User: The target is a macro domain-containing protein from Phapecoctavirus.

Target sequence: MLKMKTGNLIDAAKTGEVTVIAHCCNCMCNMGAGIAPQIKYAFPYAYEADLATGAGNQKKLGSFSLGEPEDYPNPMVYNLYGQYRYGYNSKGRQLDYDALYDALAAMAMDLHNYDKGDQPAHKIGLPMIGAGHAGGNWAIIEVMIKETLVKAGHDVTIYKL

Starting binder: SRKRVERDMSLLEKVAEAERGDPEALREFFEESRELFYDPKLTPEEAEELRRYNEELKERFLR

Expert: Every structure and binding outcome here is predicted, and none is measured.

User: Is the binder mutant p.Arg4Phe/p.Asp39Met predicted to bind more strongly than the starting baseline?

Expert: No, more weakly. Binder Arg4 forms salt bridges with target Asp98 and Asp102, which phenylalanine cannot do. That loss may outweigh any relief from removing binder Asp39's negative charge near target Asp98, but the mutant has no reliable pose to confirm this.

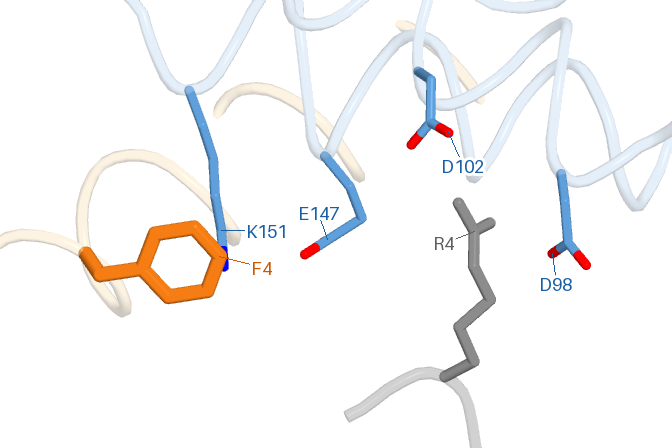
Replacement p.Arg4Phe overlaid on the baseline pose, with the old side chain gray, the new orange, and target Asp98 and Asp102 blue. Dashes in these pictures mark polar contacts in a single prediction; some don't hold up in repeat predictions, and the text doesn't count them.

User: Does p.Arg4Asn/p.Pro40Tyr leave predicted affinity intact?

Expert: No, it drops, and the binder's placement is uncertain. Its loop residue Pro40 has no steady target contact, so losing Arg4's charge is again a plausible cause, although replacing proline could also alter the loop.

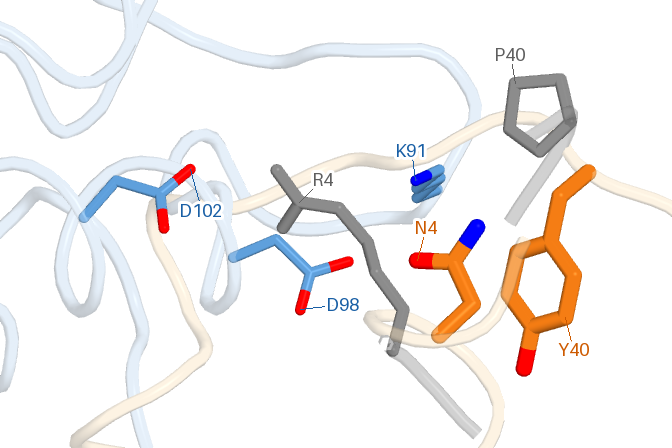
Overlay of p.Arg4Asn/p.Pro40Tyr, with target Lys91, Asp98 and Asp102.

User: Does p.Leu11Ile/p.Phe29Tyr weaken modelled binding?

Expert: Yes, it does. Binder Leu11 rests against target Val143 and Met144, and binder Phe29 against target Ile140. Isoleucine branches closer to the backbone and tyrosine adds a hydroxyl. Either might suit this nonpolar patch poorly, though the new contacts are unresolved.

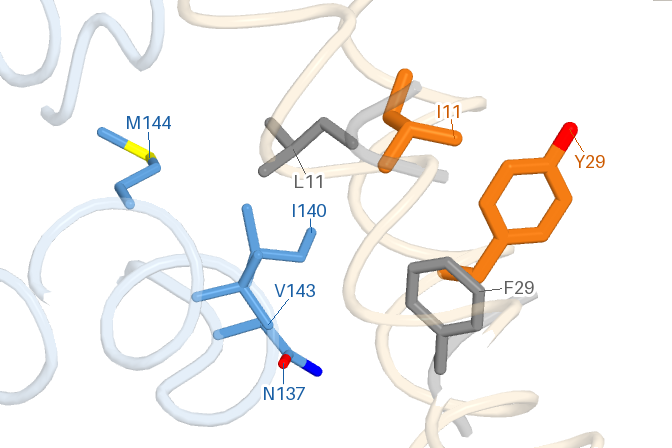
Overlay of p.Leu11Ile/p.Phe29Tyr, with target Ile140, Val143 and Met144.

User: Is p.Arg7Glu/p.Lys14Leu expected to bind more strongly than the baseline?

Expert: No, more weakly, with no dependable pose. On the binder's first helix, Arg7 pairs with target Asp98 and Asp102, and Lys14 with target Glu147. Glutamate would likely repel the aspartates, while leucine cannot form a salt bridge.

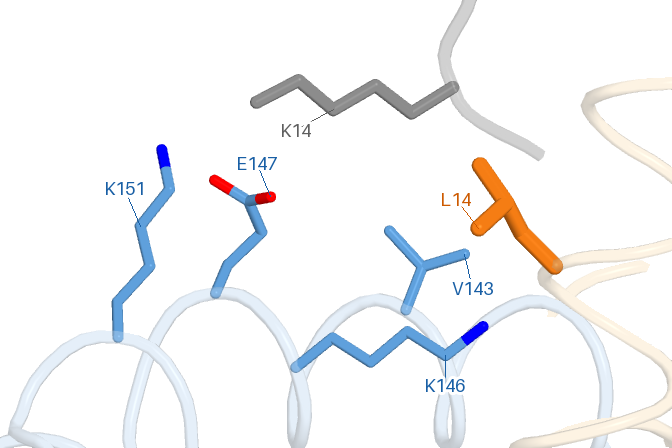
Overlay of p.Lys14Leu, with target Val143 and Glu147.

User: Does computed affinity survive p.Leu11Thr/p.Glu35Ala intact?

Expert: No, it falls. Threonine offers the nonpolar patch less surface than binder Leu11, and alanine cannot keep the salt bridge from binder Glu35, on the second helix, to target Arg93. Either could matter, as the mutant cannot be placed reliably.

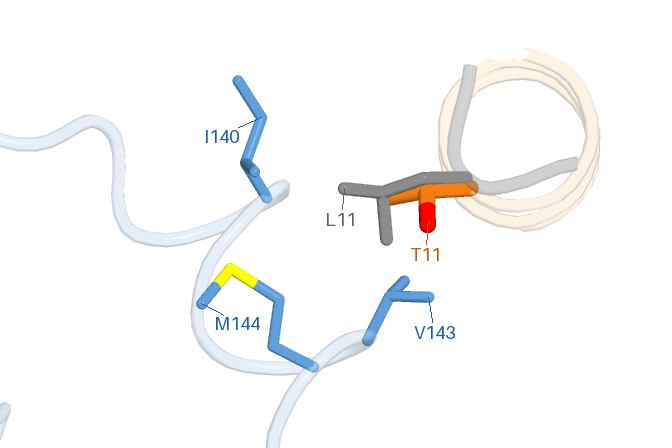
Overlay of p.Leu11Thr, with target Ile140, Val143 and Met144.

User: Does p.Val15Thr/p.Pro40Gln make a weaker binder in the predictions?

Expert: Yes, a weaker one, whose position is unclear. Binder Val15 nestles against target Ala139, Ile140 and Val143. Threonine is similar in shape, but its hydroxyl may be costly to bury there. The loop replacement could also contribute.

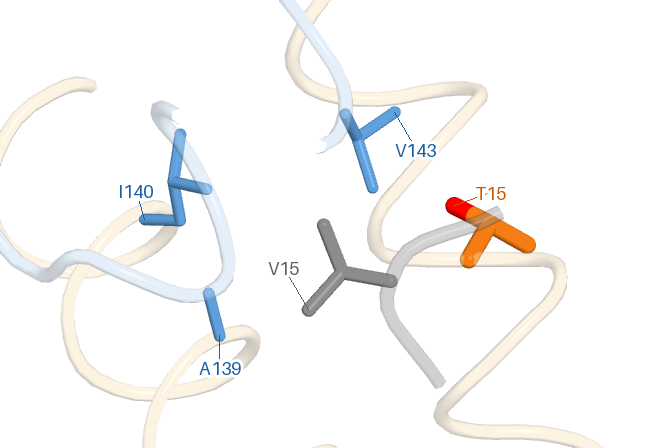
Overlay of p.Val15Thr, with target Ala139, Ile140 and Val143.

User: Is p.Lys14Asn/p.Asp39Ser a stronger predicted binder than the baseline?

Expert: No, weaker, so the starting design remains the baseline. Binder Lys14 lies along target Val143 and pairs with Glu147 on the same target helix. Short, neutral asparagine probably does neither job well, though its contacts are uncertain and serine's effect cannot be separated.

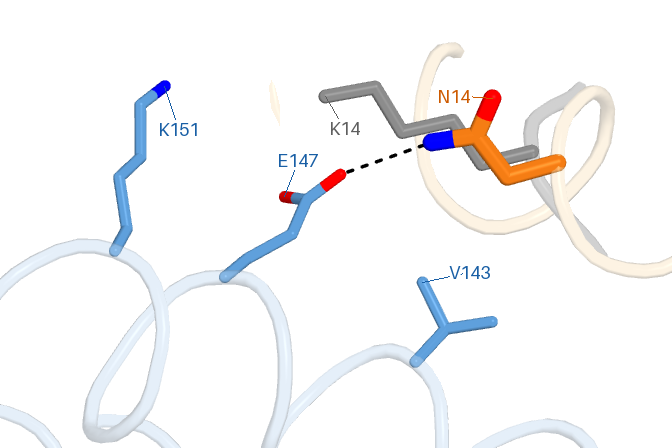
Replacement p.Lys14Asn, with target Val143, Glu147 and Lys151.

User: Does p.Ala18Glu/p.Glu19Tyr leave modelled affinity where it is?

Expert: No, it actually increases, and this mutant becomes the baseline. On the binder's first helix, Ala18 has no steady contact and Glu19 only grazes target Ala139. Now binder Glu18 forms a salt bridge with target Lys146, despite the target's nearby Glu142, and binder Tyr19 and Phe29 both press on target Ala139. The added charge pair and packing plausibly extend the interface, but neither replacement can be credited alone.

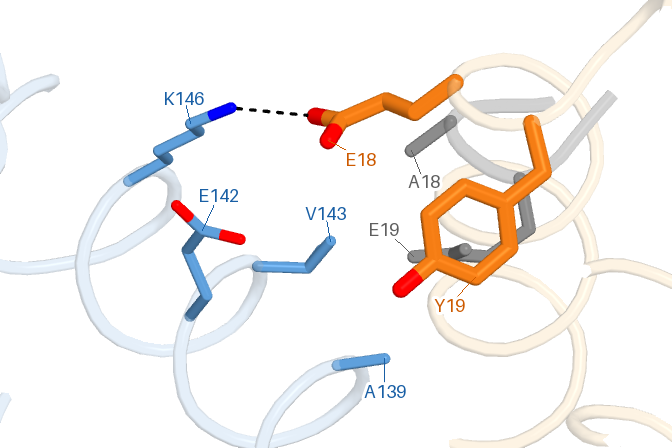
Replacements p.Ala18Glu/p.Glu19Tyr, with target Ala139, Glu142 and Lys146.

User: Does p.Arg7Val/p.Val15Met weaken predicted binding relative to this new baseline?

Expert: Yes, greatly, and no trustworthy pose emerges. Valine cannot reproduce binder Arg7's salt bridges and may not reach target Tyr101, which the arginine touches. Methionine may also be too long for the space binder Val15 occupies.

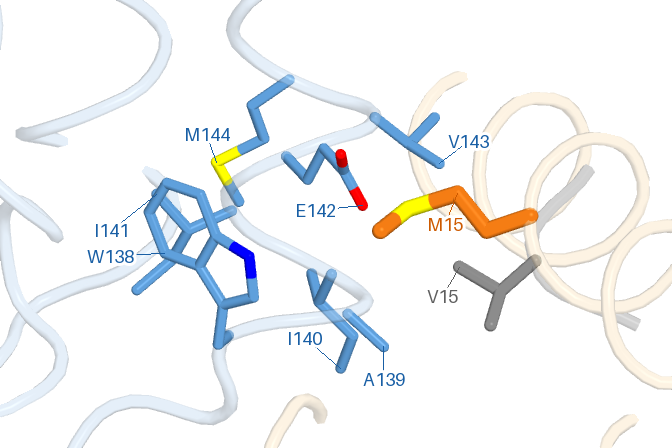
Overlay of p.Val15Met, with target Ala139, Ile140 and Val143.

User: Is p.Leu11Arg/p.Leu36Arg computed to bind more strongly?

Expert: No, more weakly, and the binder shifts. Its Leu11 contacts target Tyr101, Val143 and Met144, whereas Arg11 meets target Tyr97 and Ile140 and pairs with Asp98. Binder Leu36 touches target Tyr97 and Ile140, whereas Arg36 hydrogen-bonds to the target backbone at Ala131 and Gly136. Meanwhile, binder Arg7 loses target Tyr101 and Asp102. The new polar contacts apparently fail to repay those given up.

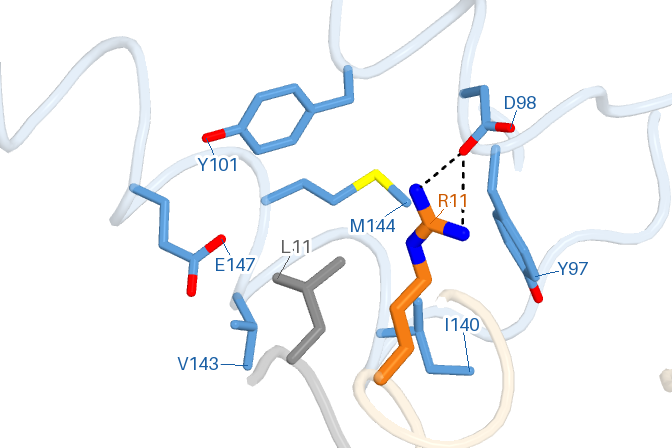
Replacement p.Leu11Arg, with target Tyr97, Asp98, Tyr101, Ile140 and Met144.

User: Is expected affinity preserved with p.Lys14Trp/p.Glu35Tyr?

Expert: No, it drops sharply. In the baseline, binder Lys14 and Glu35 pair with target Glu147 and Arg93, respectively. The new arrangement is uncertain, but bulky, neutral rings probably make poor substitutes for those charges.

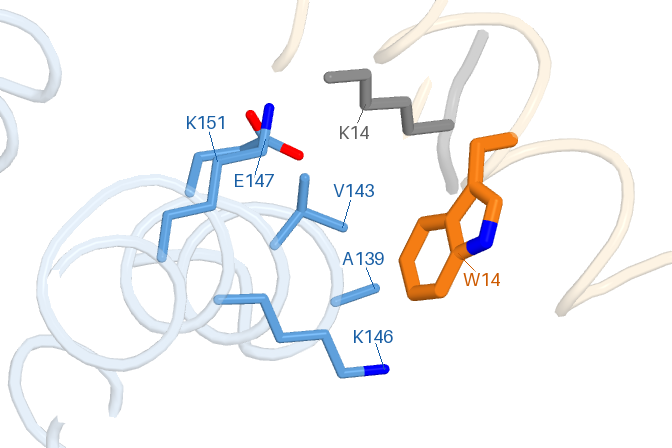
Replacement p.Lys14Trp, with target Val143, Glu147 and Lys151.

User: Does p.Lys14Leu/p.Val15Ile make the modelled binder weaker?

Expert: Yes, far weaker, with no settled placement. Leucine again removes the charge facing target Glu147, and isoleucine's extra carbon may crowd the target surface around Ile140. Being hydrophobic does not seem sufficient here.

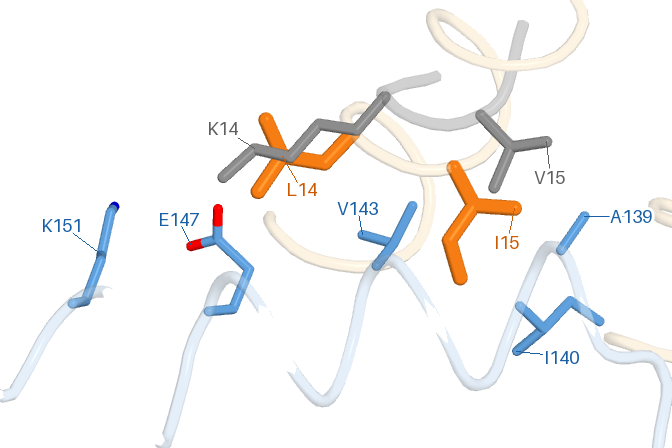
Replacements p.Lys14Leu/p.Val15Ile, with target Ile140, Val143 and Glu147.

User: Is p.Lys3Arg/p.Lys41Leu predicted to bind more strongly than the baseline?

Expert: Yes, far more strongly, and both replacements carry forward. Binder Lys3, early in the first helix, has no steady contact, but Arg3 forms a salt bridge with target Asp102. In the binder's loop, Leu41 gives up Lys41's bridge to target Asp96 and only brushes it. Binder Arg4 takes up that pairing, and binder Arg7 gains a hydrogen bond to the backbone of target Asp98. Although a few contacts elsewhere disappear, the arginines' broad charged ends may engage this acidic patch better. Either replacement could drive the gain.

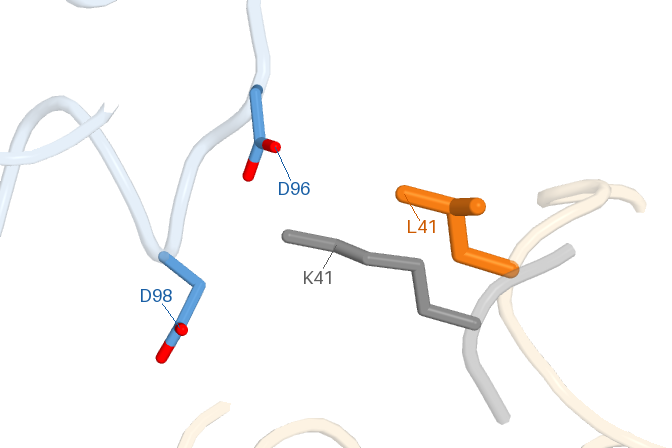
Replacement p.Lys41Leu, with target Asp96 and Asp98.

User: Does p.Arg7Tyr/p.Glu18Asp leave computed affinity intact?

Expert: No, it falls steeply, and the pose becomes unreliable. Tyrosine, like glutamate and valine before it, lacks the positive charge binder Arg7 offers target Asp98 and Asp102. Aspartate keeps binder Glu18's charge but may be too short to reach target Lys146.

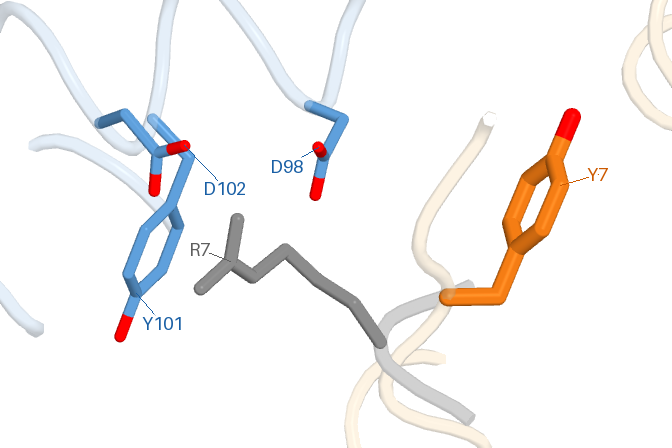
Overlay of p.Arg7Tyr, with target Asp98, Tyr101 and Asp102.

User: Does p.Asp8Tyr/p.Asn54His make a weaker predicted binder?

Expert: No, a stronger one, which becomes the baseline. Binder Asp8 has no steady contact beforehand, while Tyr8 leans from the first helix onto target Tyr97. Binder position 54, on the third helix, makes no lasting contact with either side chain. Aromatic packing is therefore the likelier explanation, though no mutant isolates it.

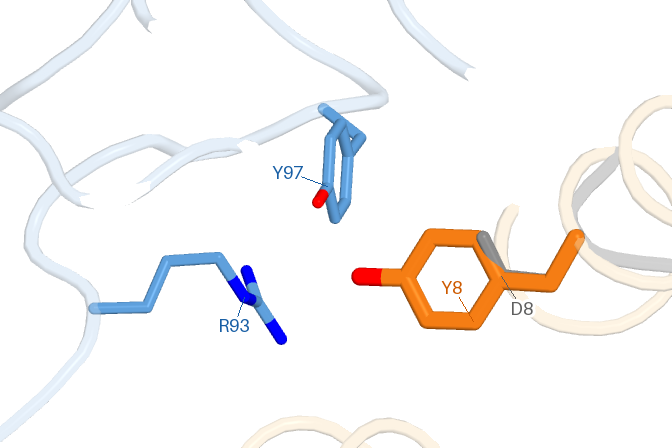
Replacement p.Asp8Tyr, with target Arg93 and Tyr97.

User: Is p.Arg3Ile/p.Asp39Asn expected to bind more strongly than that baseline?

Expert: No, much more weakly. In the baseline, binder Arg3 bridges to target Asp98 and Asp102, and binder Asp39 now pairs with target Arg93. In the mutant, Ile3 makes no steady contact and Asn39 only skims target Asp98. The lost salt bridges probably outweigh the new contacts from binder Arg4 and Tyr8 to that aspartate.

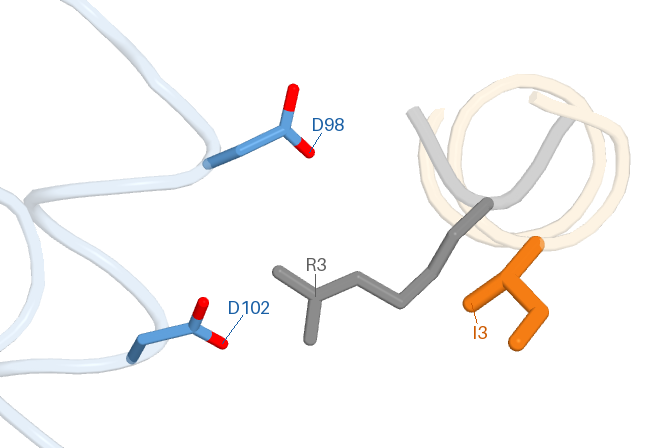
Replacement p.Arg3Ile, with target Asp98 and Asp102.

User: Which design is best overall?

Expert: The one carrying p.Lys3Arg/p.Asp8Tyr/p.Ala18Glu/p.Glu19Tyr/p.Lys41Leu/p.Asn54His. It is predicted to bind far better than the start, with a confidently modelled interface.

Its sequence: SRRRVERYMSLLEKVAEEYRGDPEALREFFEESRELFYDPLLTPEEAEELRRYHEELKERFLR

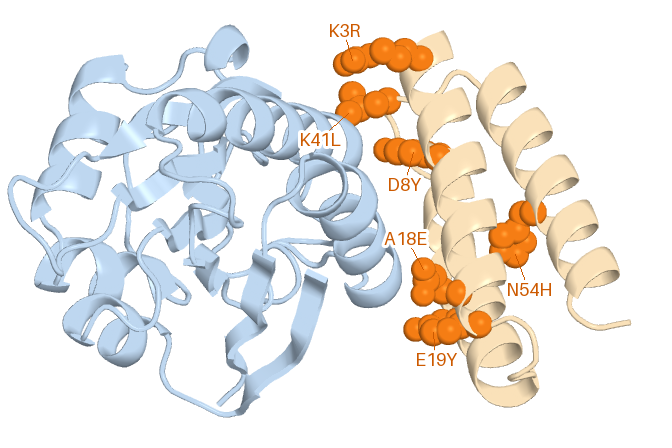
The final complex, with the target pale blue, the binder pale orange, and side chains differing from the start as orange spheres.

User: What does this target want from a binder?

Expert: The predictions favor matched charges around a closely fitted nonpolar center. Arginines at binder positions 3, 4 and 7 serve the target's acidic patch of Asp96, Asp98 and Asp102. Binder Leu11, Val15, Tyr19 and Phe29 cover target Ala139, Ile140, Val143 and Met144, while binder Tyr8 and Leu36 rest on target Tyr97.

Around these, the predictions favor binder Lys14 opposite target Glu147, binder Glu18 opposite target Lys146, and binder Glu35 and Asp39 opposite target Arg93, with binder Glu32 hydrogen-bonding to target Asn137.

They disfavor removing positive charge at binder positions 3, 4, 7 and 14, replacing Glu35 with a neutral residue, or changing the shape or polarity of Leu11 and Val15. Because the replacements come in pairs, these individual preferences are inferences. The predicted gains accompany new contacts from underused positions on the first helix, with the central residues kept.